Nanobody mutations against a Bacillaceae glyoxalase-domain protein

The site on this glyoxalase/fosfomycin resistance/dioxygenase domain-containing protein from Bacillaceae poses a problem of mixed chemistry. Across a helix, a strand and nearby loops, leucines and valines lie among charged and amide side chains. A binder has to cover the hydrocarbon while leaving the polar groups either water or a partner.

Target sequence: MKQSLLRIGSTYLPVMDVKRATEWYVSNLNAELSYLDQDKAILNMAHQSIFLVKAQEKECANFYDREGKEHFSLTFEVDGLRELEMLREEFLSKNMKVGELENRGHTGRNFVFYDLDGNMFDVWSEISPEFKERYLVPDPISEESTE

Starting nanobody (VHH): QVQLVESGGGLVQPGGSLRLSCVASGFTFDEDTIVIMGWFRQAPGKEREGLSRILMFDTDATSYSDSVKGRFTISRDNAKNTVYLQMNSLKPEDTAVYYCARKVFDLNEATTSIYWGQGTQVTVSS

Here is the predicted structure of the unmutated complex.
């Protein structure tokens, strides 16, 4: 077996108020809180460990492209256009900041949403084939659910 | 002294309904904490299973396991310090001891505390 990076194990997001941001992620994205102190929180969601790290005002994970436009660093995936549309409507119903449904000239559709601190996230209607084979093949006897 | 007491269990026929209550006492409000209440169950010979949870915040955020989604509803009554689990369309496989739990994350102490109730038996049988 070759030695290589296995996966992205965790992602770090700057937030101004750790407690407030934690409550937002748990409430709106159904994140699972595993650790909390004054400087950081550790959340589990979307098959990732996500760290919310206390940062100065105006810090965010977004970058600016060569045209000076704000750009997301992360894409979340959902399984299909219907699931994407339903999730977008759910986010709108929660008064979240949500972008338009977009056709970006490739397979699937996308929209962006923002957290309380302006961290910008992309959502895409397609799932990588490897993830789909590993995690979404139906169990013939039962489907496992977790909280 | 922190306590959680479940009630409302019993024997019910398939298709029936029960409402479980979890009364909390000995807790005080603390703005430097995050509190999540949850319902769990454990059938004989099986591991404890999480069913539902509620984040106690401005607008209560709730979630459900796939096994109970659409049939069970978690709610709270702050005046009574009580969290409920409304269980509808009960099936024999819902037979278990049901527990409530309170998870408290303390921002200042960097600690997590979890409190469990004693459990209440639910039996779904003809």
């Amino acid at each position: 077996m070759k030695q290589s990076l296995l996966r992205i194990g965790s992602t770090y997001l700057p937030v101004m108020d750790v407690k407030r941001a934690t409550e937002w992620y748990v409430s709106n994205l159904n994140a699972e809180l595993s650790y909390l102190d004054q400087d950081k929180a550790i959340l589990n969601m979307a098959h990732q460990s996500i760290f919310l790290v206390k940062a100065q005002e105006k810090e965010c994970a977004n970058f600016y492209d060569r045209e000076g436009k704000e750009h997301f660093s992360l894409t979340f995936e959902v399984d299909g256009l219907r699931e994407l549309e339903m999730l977008r409507e759910e986010f709108l119903s929660k008064n979240m900041k949500v972008g338009e449904l977009e056709n970006r000239g490739h397979t699937g559709r996308n929209f962006v949403f923002y957290d309380l601190d302006g961290n910008m996230f992309d959502v895409w209607s397609e799932i990588s084939p490897e993830f789909k084979e590993r995690y979404l093949v139906p169990d013939p006897i039962s489907e496992e659910s977790t909280e | 002294q922190v306590q959680l007491v479940e009630s409302g269990g019993g024997l019910v026929q398939p298709g029936g309904s029960l409402r479980l209550s979890c009364v909390a006492s000995g807790f005080t409000f603390d703005e430097d904490t995050i509190v999540i209440m949850g319902w769990f169950r454990q059938a004989p010979g099986k591991e404890r299973e999480g069913l539902s949870r509620i984040l106690m915040f401005d607008t209560d955020a709730t979630s459900y396991s796939d096994s109970v989604k659409g049939r069970f509803t978690i709610s709270r009554d702050n005046a009574k310090n009580t969290v409920y689990l409304q269980m509808n369309s009960l099936k024999p496989e819902d037979t278990a001891v049901y527990y409530c739990a309170r998870k408290v994350f303390d921002l200042n102490e960097a600690t997590t505390s979890i409190y469990w109730g004693q459990g209440t038996q639910v039996t779904v049988s003809s």

All structures and outcomes here are model predictions, untested by experiment. Numbering runs sequentially along each chain, not by an antibody scheme, and residues belong to the binder unless marked as the target's. Each mutant is made from, and compared with, the best design so far, called the template.

1. The I36L/D106N mutant is predicted to perform far worse than the template. I36 in CDR1 only grazes target V26, as D106 in CDR3 does target L36, yet the mutant cannot be placed reliably on the target. Such light contacts do not explain the loss, though either residue may help shape its loop.

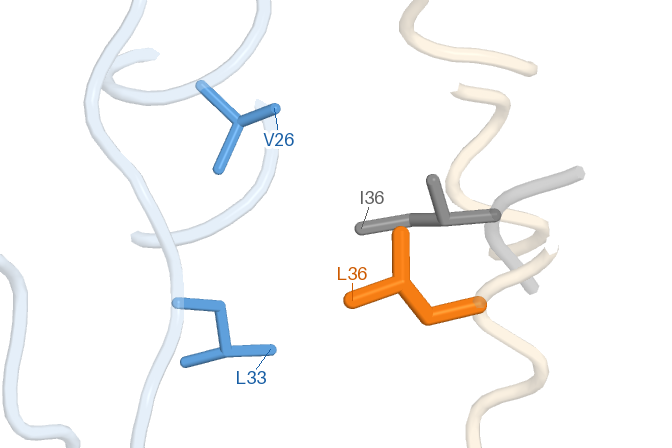
I36L near target V26 and L33, with the old side chain in gray, the new one in orange and target residues in blue. Dashes in these pictures mark polar contacts in a single prediction; the text follows the consensus of the predictions, so the two can differ.

2. Next come L55E and F57H in CDR2, and the prediction is greatly reduced binding. L55 lies against E23, V26 and S27 of the target helix, and F57 against target E23. The mutant has no dependable binding mode. A carboxylate beside target E23 could be repelled, but its effect cannot be separated from that of the histidine.

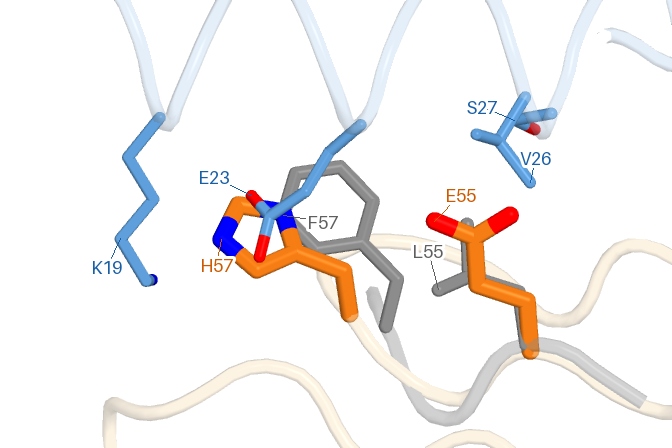
L55E and F57H laid onto the template's pose, with target K19, E23, V26 and S27.

3. Applied to the template, T33D with L107A is expected to strongly disfavor binding. T33 in CDR1 brushes target K19 and E23, while L107 in CDR3 rests against target K19, L36 and Q38. No convincing complex forms in the model. Alanine would cover much less surface, and aspartate would bring negative charge near target E23, so either could contribute.

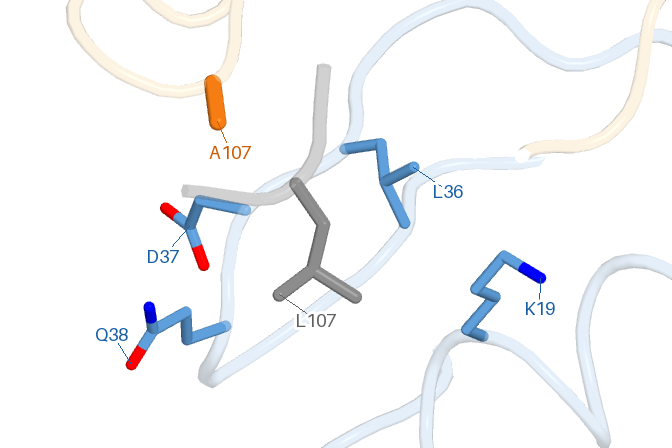
L107A laid onto the template's pose, with target K19, L36, D37 and Q38.

4. In the model, the F57K/F105M mutant fares far worse than the template. It gives up two aromatic rings, F57 against target E23 and F105 of CDR3 against target L33 and L36, and its placement becomes uncertain. Flexible methionine may cover those strand leucines less well than a flat ring, although the lysine could also be responsible.

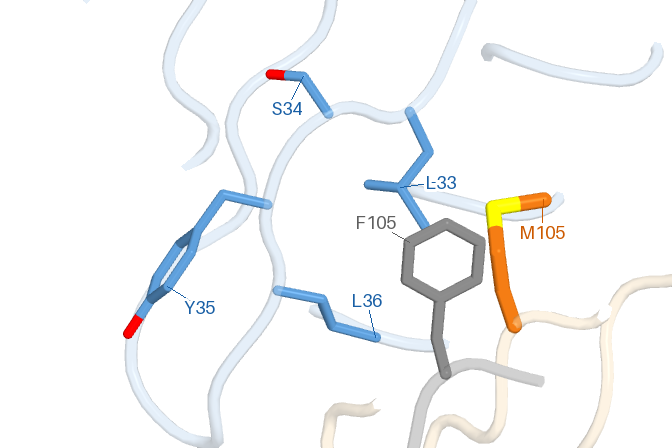
F105M beside target L33, S34, Y35 and L36.

5. For F29D in CDR1, the prediction is greatly enhanced binding. Neither the phenylalanine nor the aspartate makes lasting contact with the target, so contacts do not explain the gain. Exchanging a large hydrophobic group for a small charged one may alter how the loop sits. This mutant becomes the template.

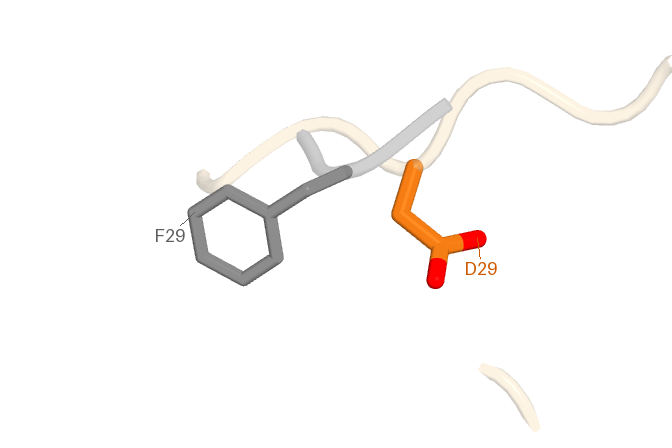
F29D, with no target residue close enough to be drawn.

6. On the new template, F105L with N108R is predicted to strongly disfavor binding. In CDR3, F105 covers target L33, S34 and L36, and N108 hydrogen-bonds to target Q38. The mutant finds no trustworthy position on the target. Leucine keeps the hydrophobicity but lacks the ring's breadth, and arginine may be too long to replace the amide.

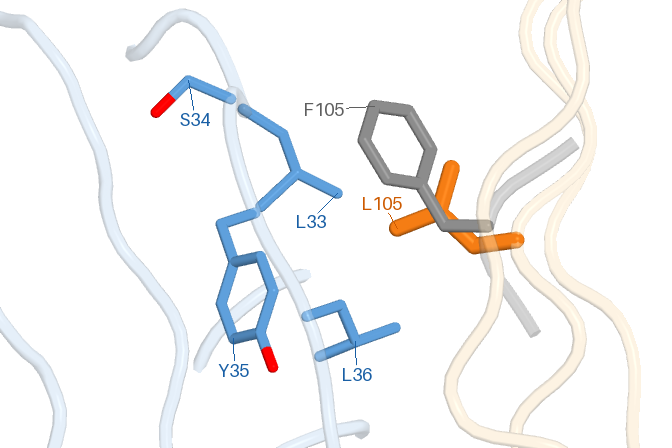
F105L laid onto the template's pose, with target L33, S34, Y35 and L36.

7. The CDR3 mutant L107Q/A110G is predicted to perform better than the template. Q107 keeps the leucine's contacts with target L36 and Q38, including a backbone-to-backbone hydrogen bond with the latter. It leaves target K19 for target D37 and hydrogen-bonds to that residue's backbone. A110 rests on target D37, whereas G110 only skims target Y35, L36 and D37. The added bond is a plausible cause, though glycine's flexibility may also help. Both mutations are carried forward.

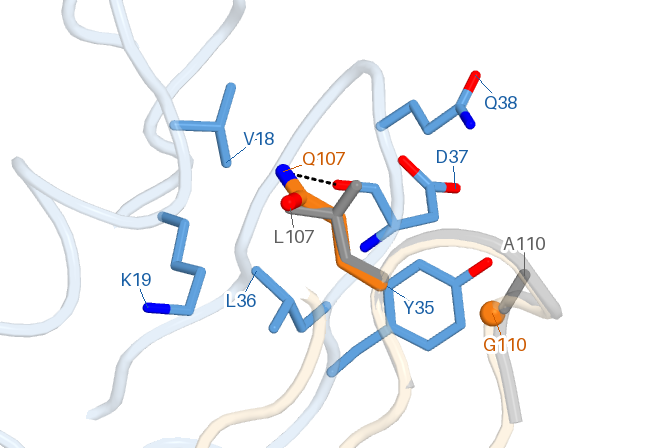
L107Q and A110G among target K19, Y35, L36, D37 and Q38.

8. With V35I and N108D, the prediction is essentially unchanged binding. Position 35 in CDR1 has no persistent target contact either way. D108, similar in shape to asparagine, still hydrogen-bonds to target Q38, and D58 gains a hydrogen bond to target S27 without evident net benefit. The template stays.

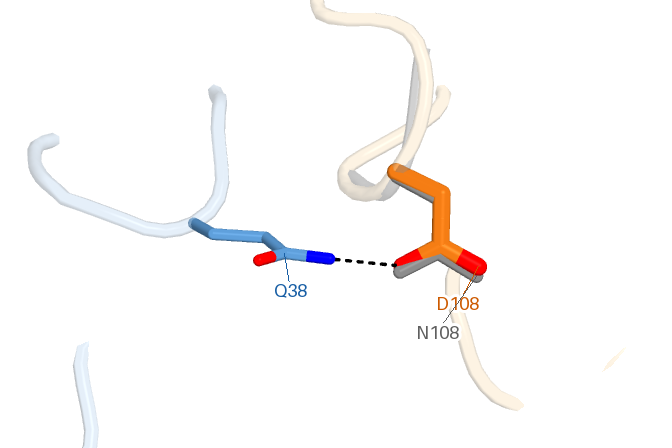
N108D beside target Q38.

9. Introduced alone, I34L is expected to disfavor binding. I34 in CDR1 spans helix and strand, touching target K19, T22, E23, L33 and L36. Leucine loses target K19 and E23, and new contacts of L55 with target S27 and Q107 with target K19 apparently do not compensate. Because the two residues are isomers, the result suggests that branching matters here.

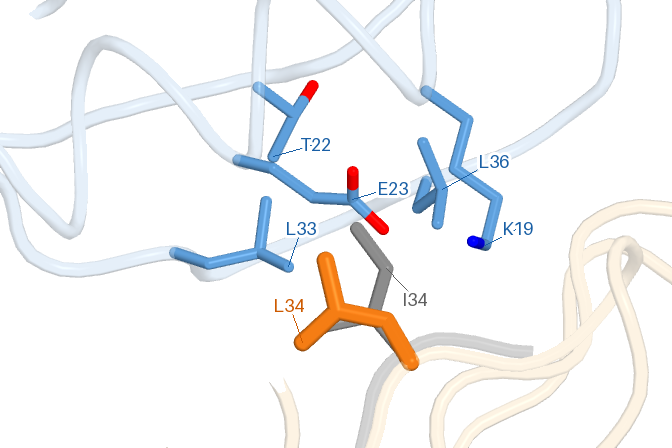
I34L among target K19, T22, E23, L33 and L36.

10. The V35I/F57A mutant outperforms the template in the model. Position 35 still makes no regular target contact, and A57 only just reaches target E23, where the phenyl ring lay. Removing a hydrophobic ring from a carboxylate may leave the charge better hydrated, but neither mutation is tested alone. Both join the template.

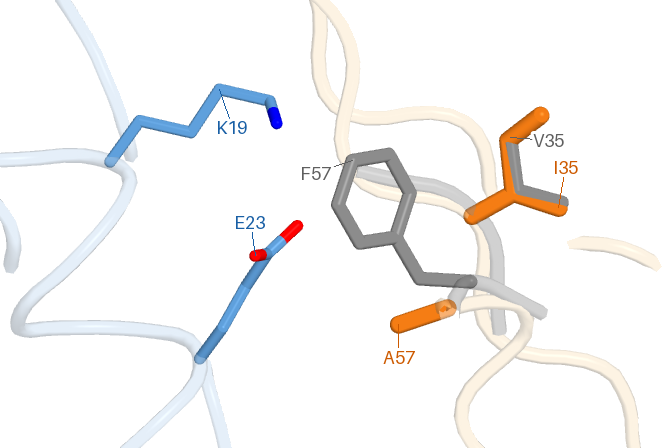
F57A and V35I, with target K19 and E23.

11. For I34V with L55R, the computed result is greatly reduced binding, with no reliable bound arrangement. Valine shortens the side chain that bridges the target's helix and strand. Arginine puts a long, charged group where L55 meets target E23 and V26. Either change could spoil a close hydrophobic fit.

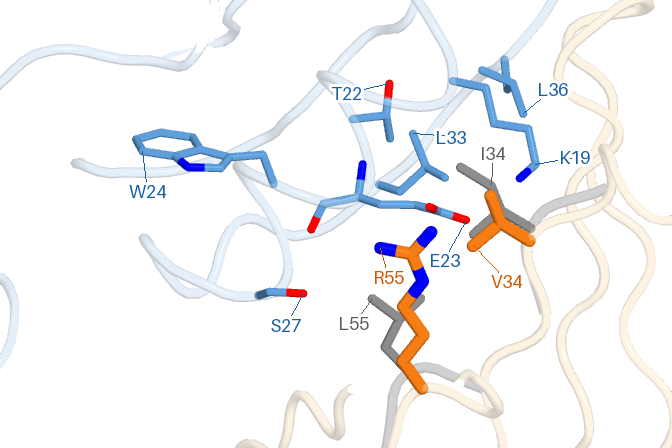
I34V and L55R laid onto the template's pose, with target K19, T22, E23, S27, L33 and L36.

12. Applied together, A61L and Q107R are predicted to strongly disfavor binding. L61 in CDR2 touches target S27 as alanine does. R107 keeps the backbone pairing with target Q38 and reaches target K19, but loses the hydrogen bond to the backbone of target D37. R53 also switches its backbone partner from target V26 to target A31. Crowding at 61 and a positive charge near the target lysine are both plausible costs.

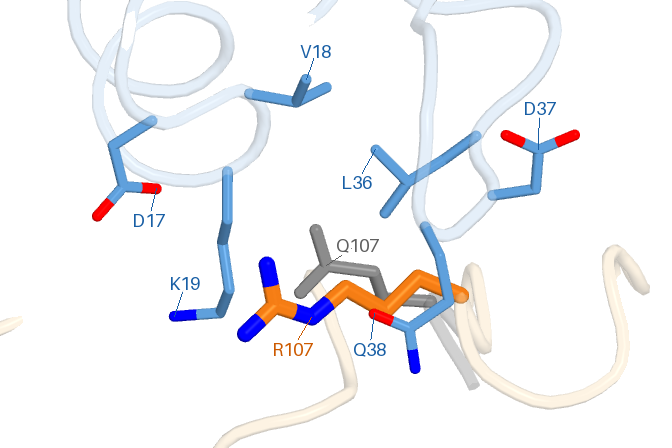
Q107R among target K19, L36, D37 and Q38.

13. The A57R mutant is expected to perform worse than the template. Alanine makes only glancing contact with target E23, while arginine ends up near the positive charge of target K19. D58 also comes close to target E23, another like-charged pair. These repulsions probably outweigh a new hydrogen bond from T59 to target S27.

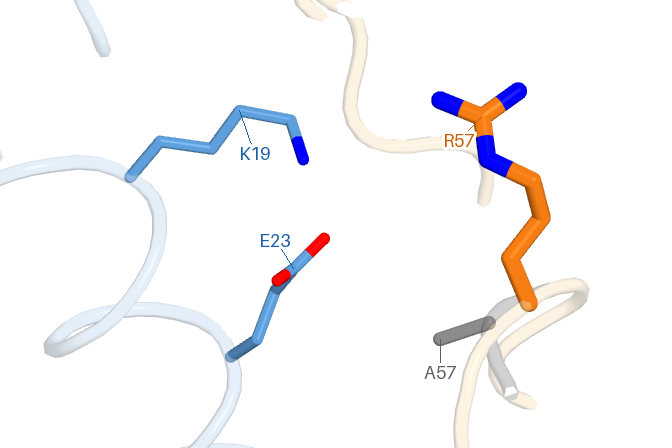
A57R near target K19 and E23.

14. With A57S and N108S, predicted binding stays about the same. S57 loses alanine's faint contact with target E23, and S108 merely brushes target Q38 instead of hydrogen-bonding to it. F105 gains contact with target Y35. The bond from 108 may be dispensable, or its loss may be offset. The template is retained.

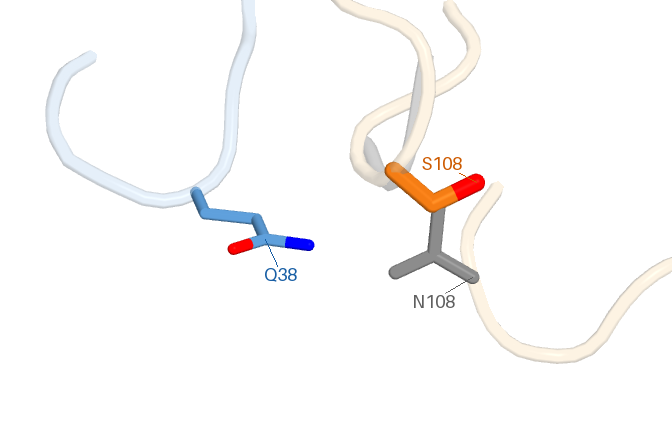
N108S beside target Q38.

15. On the template, A61L with N108I strongly disfavors modelled binding. L61 again lies against target S27, and I108 replaces the hydrogen bond to target Q38 with nonpolar contact. As in mutant 12, R53 loses its bond to the backbone of target V26. The repetition casts suspicion on bulk at 61 without isolating it.

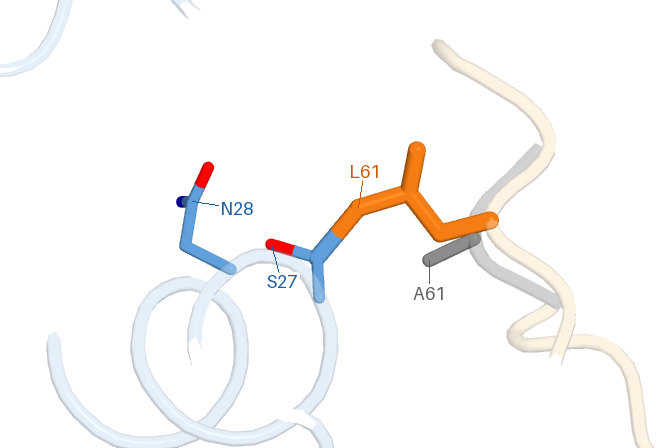
A61L beside target S27 and N28.

16. The I34R/F105Y mutant is computed to fare far worse than the template. I34 and F105 both cover target L33 and L36, and with both replaced the model gives no credible placement. Burying a charge or a hydroxyl against these leucines would probably be costly, though the share of each is unknown.

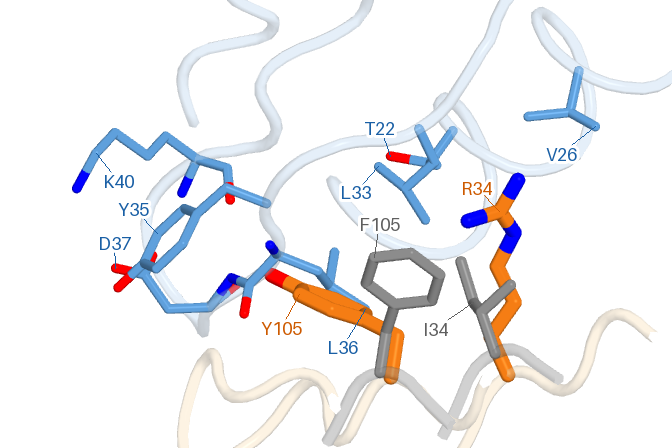
I34R and F105Y laid onto the template's pose, with target T22, V26, L33, Y35 and L36.

17. For D32Q with R53F, the prediction is reduced binding. Position 32 in CDR1 grazes target K19 before and after. R53 in CDR2 hydrogen-bonds to target N30 and the backbone of target V26, whereas phenylalanine has no side-chain donor and makes no lasting contact. The backbone hydrogen bond from E31 to target K19 also disappears. These lost bonds are a likely cause, and either mutation may contribute.

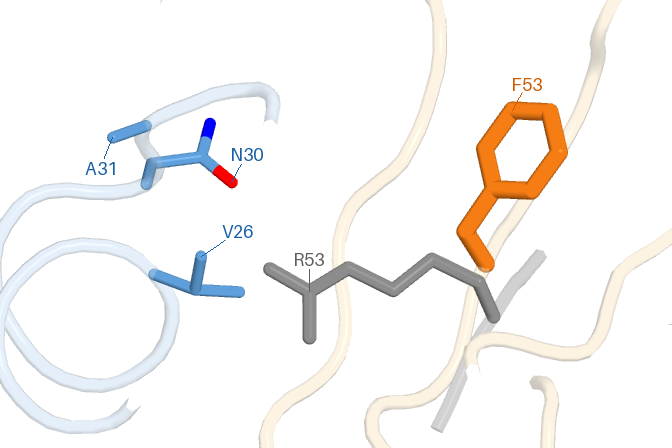
R53F near target V26, N30 and A31.

The best design overall is mutant 10, which carries F29D, V35I, F57A, L107Q and A110G. It is predicted to bind far better than the starting nanobody, and its interface is modelled with confidence.

Final sequence: QVQLVESGGGLVQPGGSLRLSCVASGFTDDEDTIIIMGWFRQAPGKEREGLSRILMADTDATSYSDSVKGRFTISRDNAKNTVYLQMNSLKPEDTAVYYCARKVFDQNEGTTSIYWGQGTQVTVSS

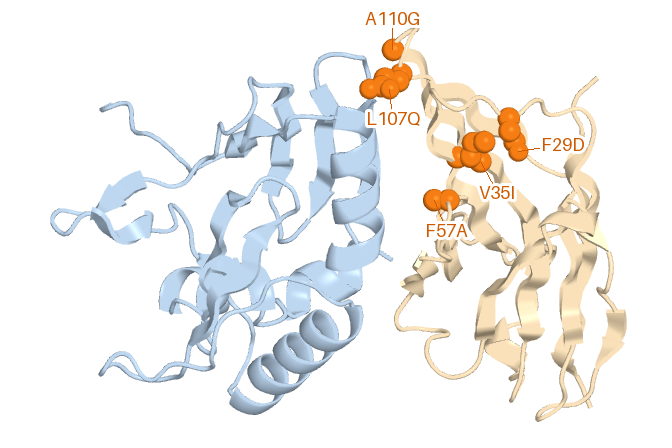
The final complex, with the target in pale blue, the binder in pale orange and side chains that differ from the start as orange spheres.

The predictions favor a closely fitted hydrophobic center: isoleucine at 34 between the target's helix and strand, phenylalanine at 105 over target L33 and L36, and leucine at 55 against target E23 and V26. Only the preference at 34 rests on a single mutation.

Around that center they favor hydrogen bonds, several involving backbone. R53 pairs with target V26 and N30, framework S63 with target N30, the E31 backbone with target K19, and Q107 with target D37 and Q38. Position 108, beside target Q38, appears to accept small polar side chains. The favored design also has alanine at 57 and 61, glycine at 110 and, away from direct contact, aspartate at 29.

The predictions argue against leucine at 34 and against arginine at 57, close to target K19. Less certainly, they discourage bulk at 61, charges in the hydrophobic center, and replacements that give up the hydrogen bonds of R53 or Q107.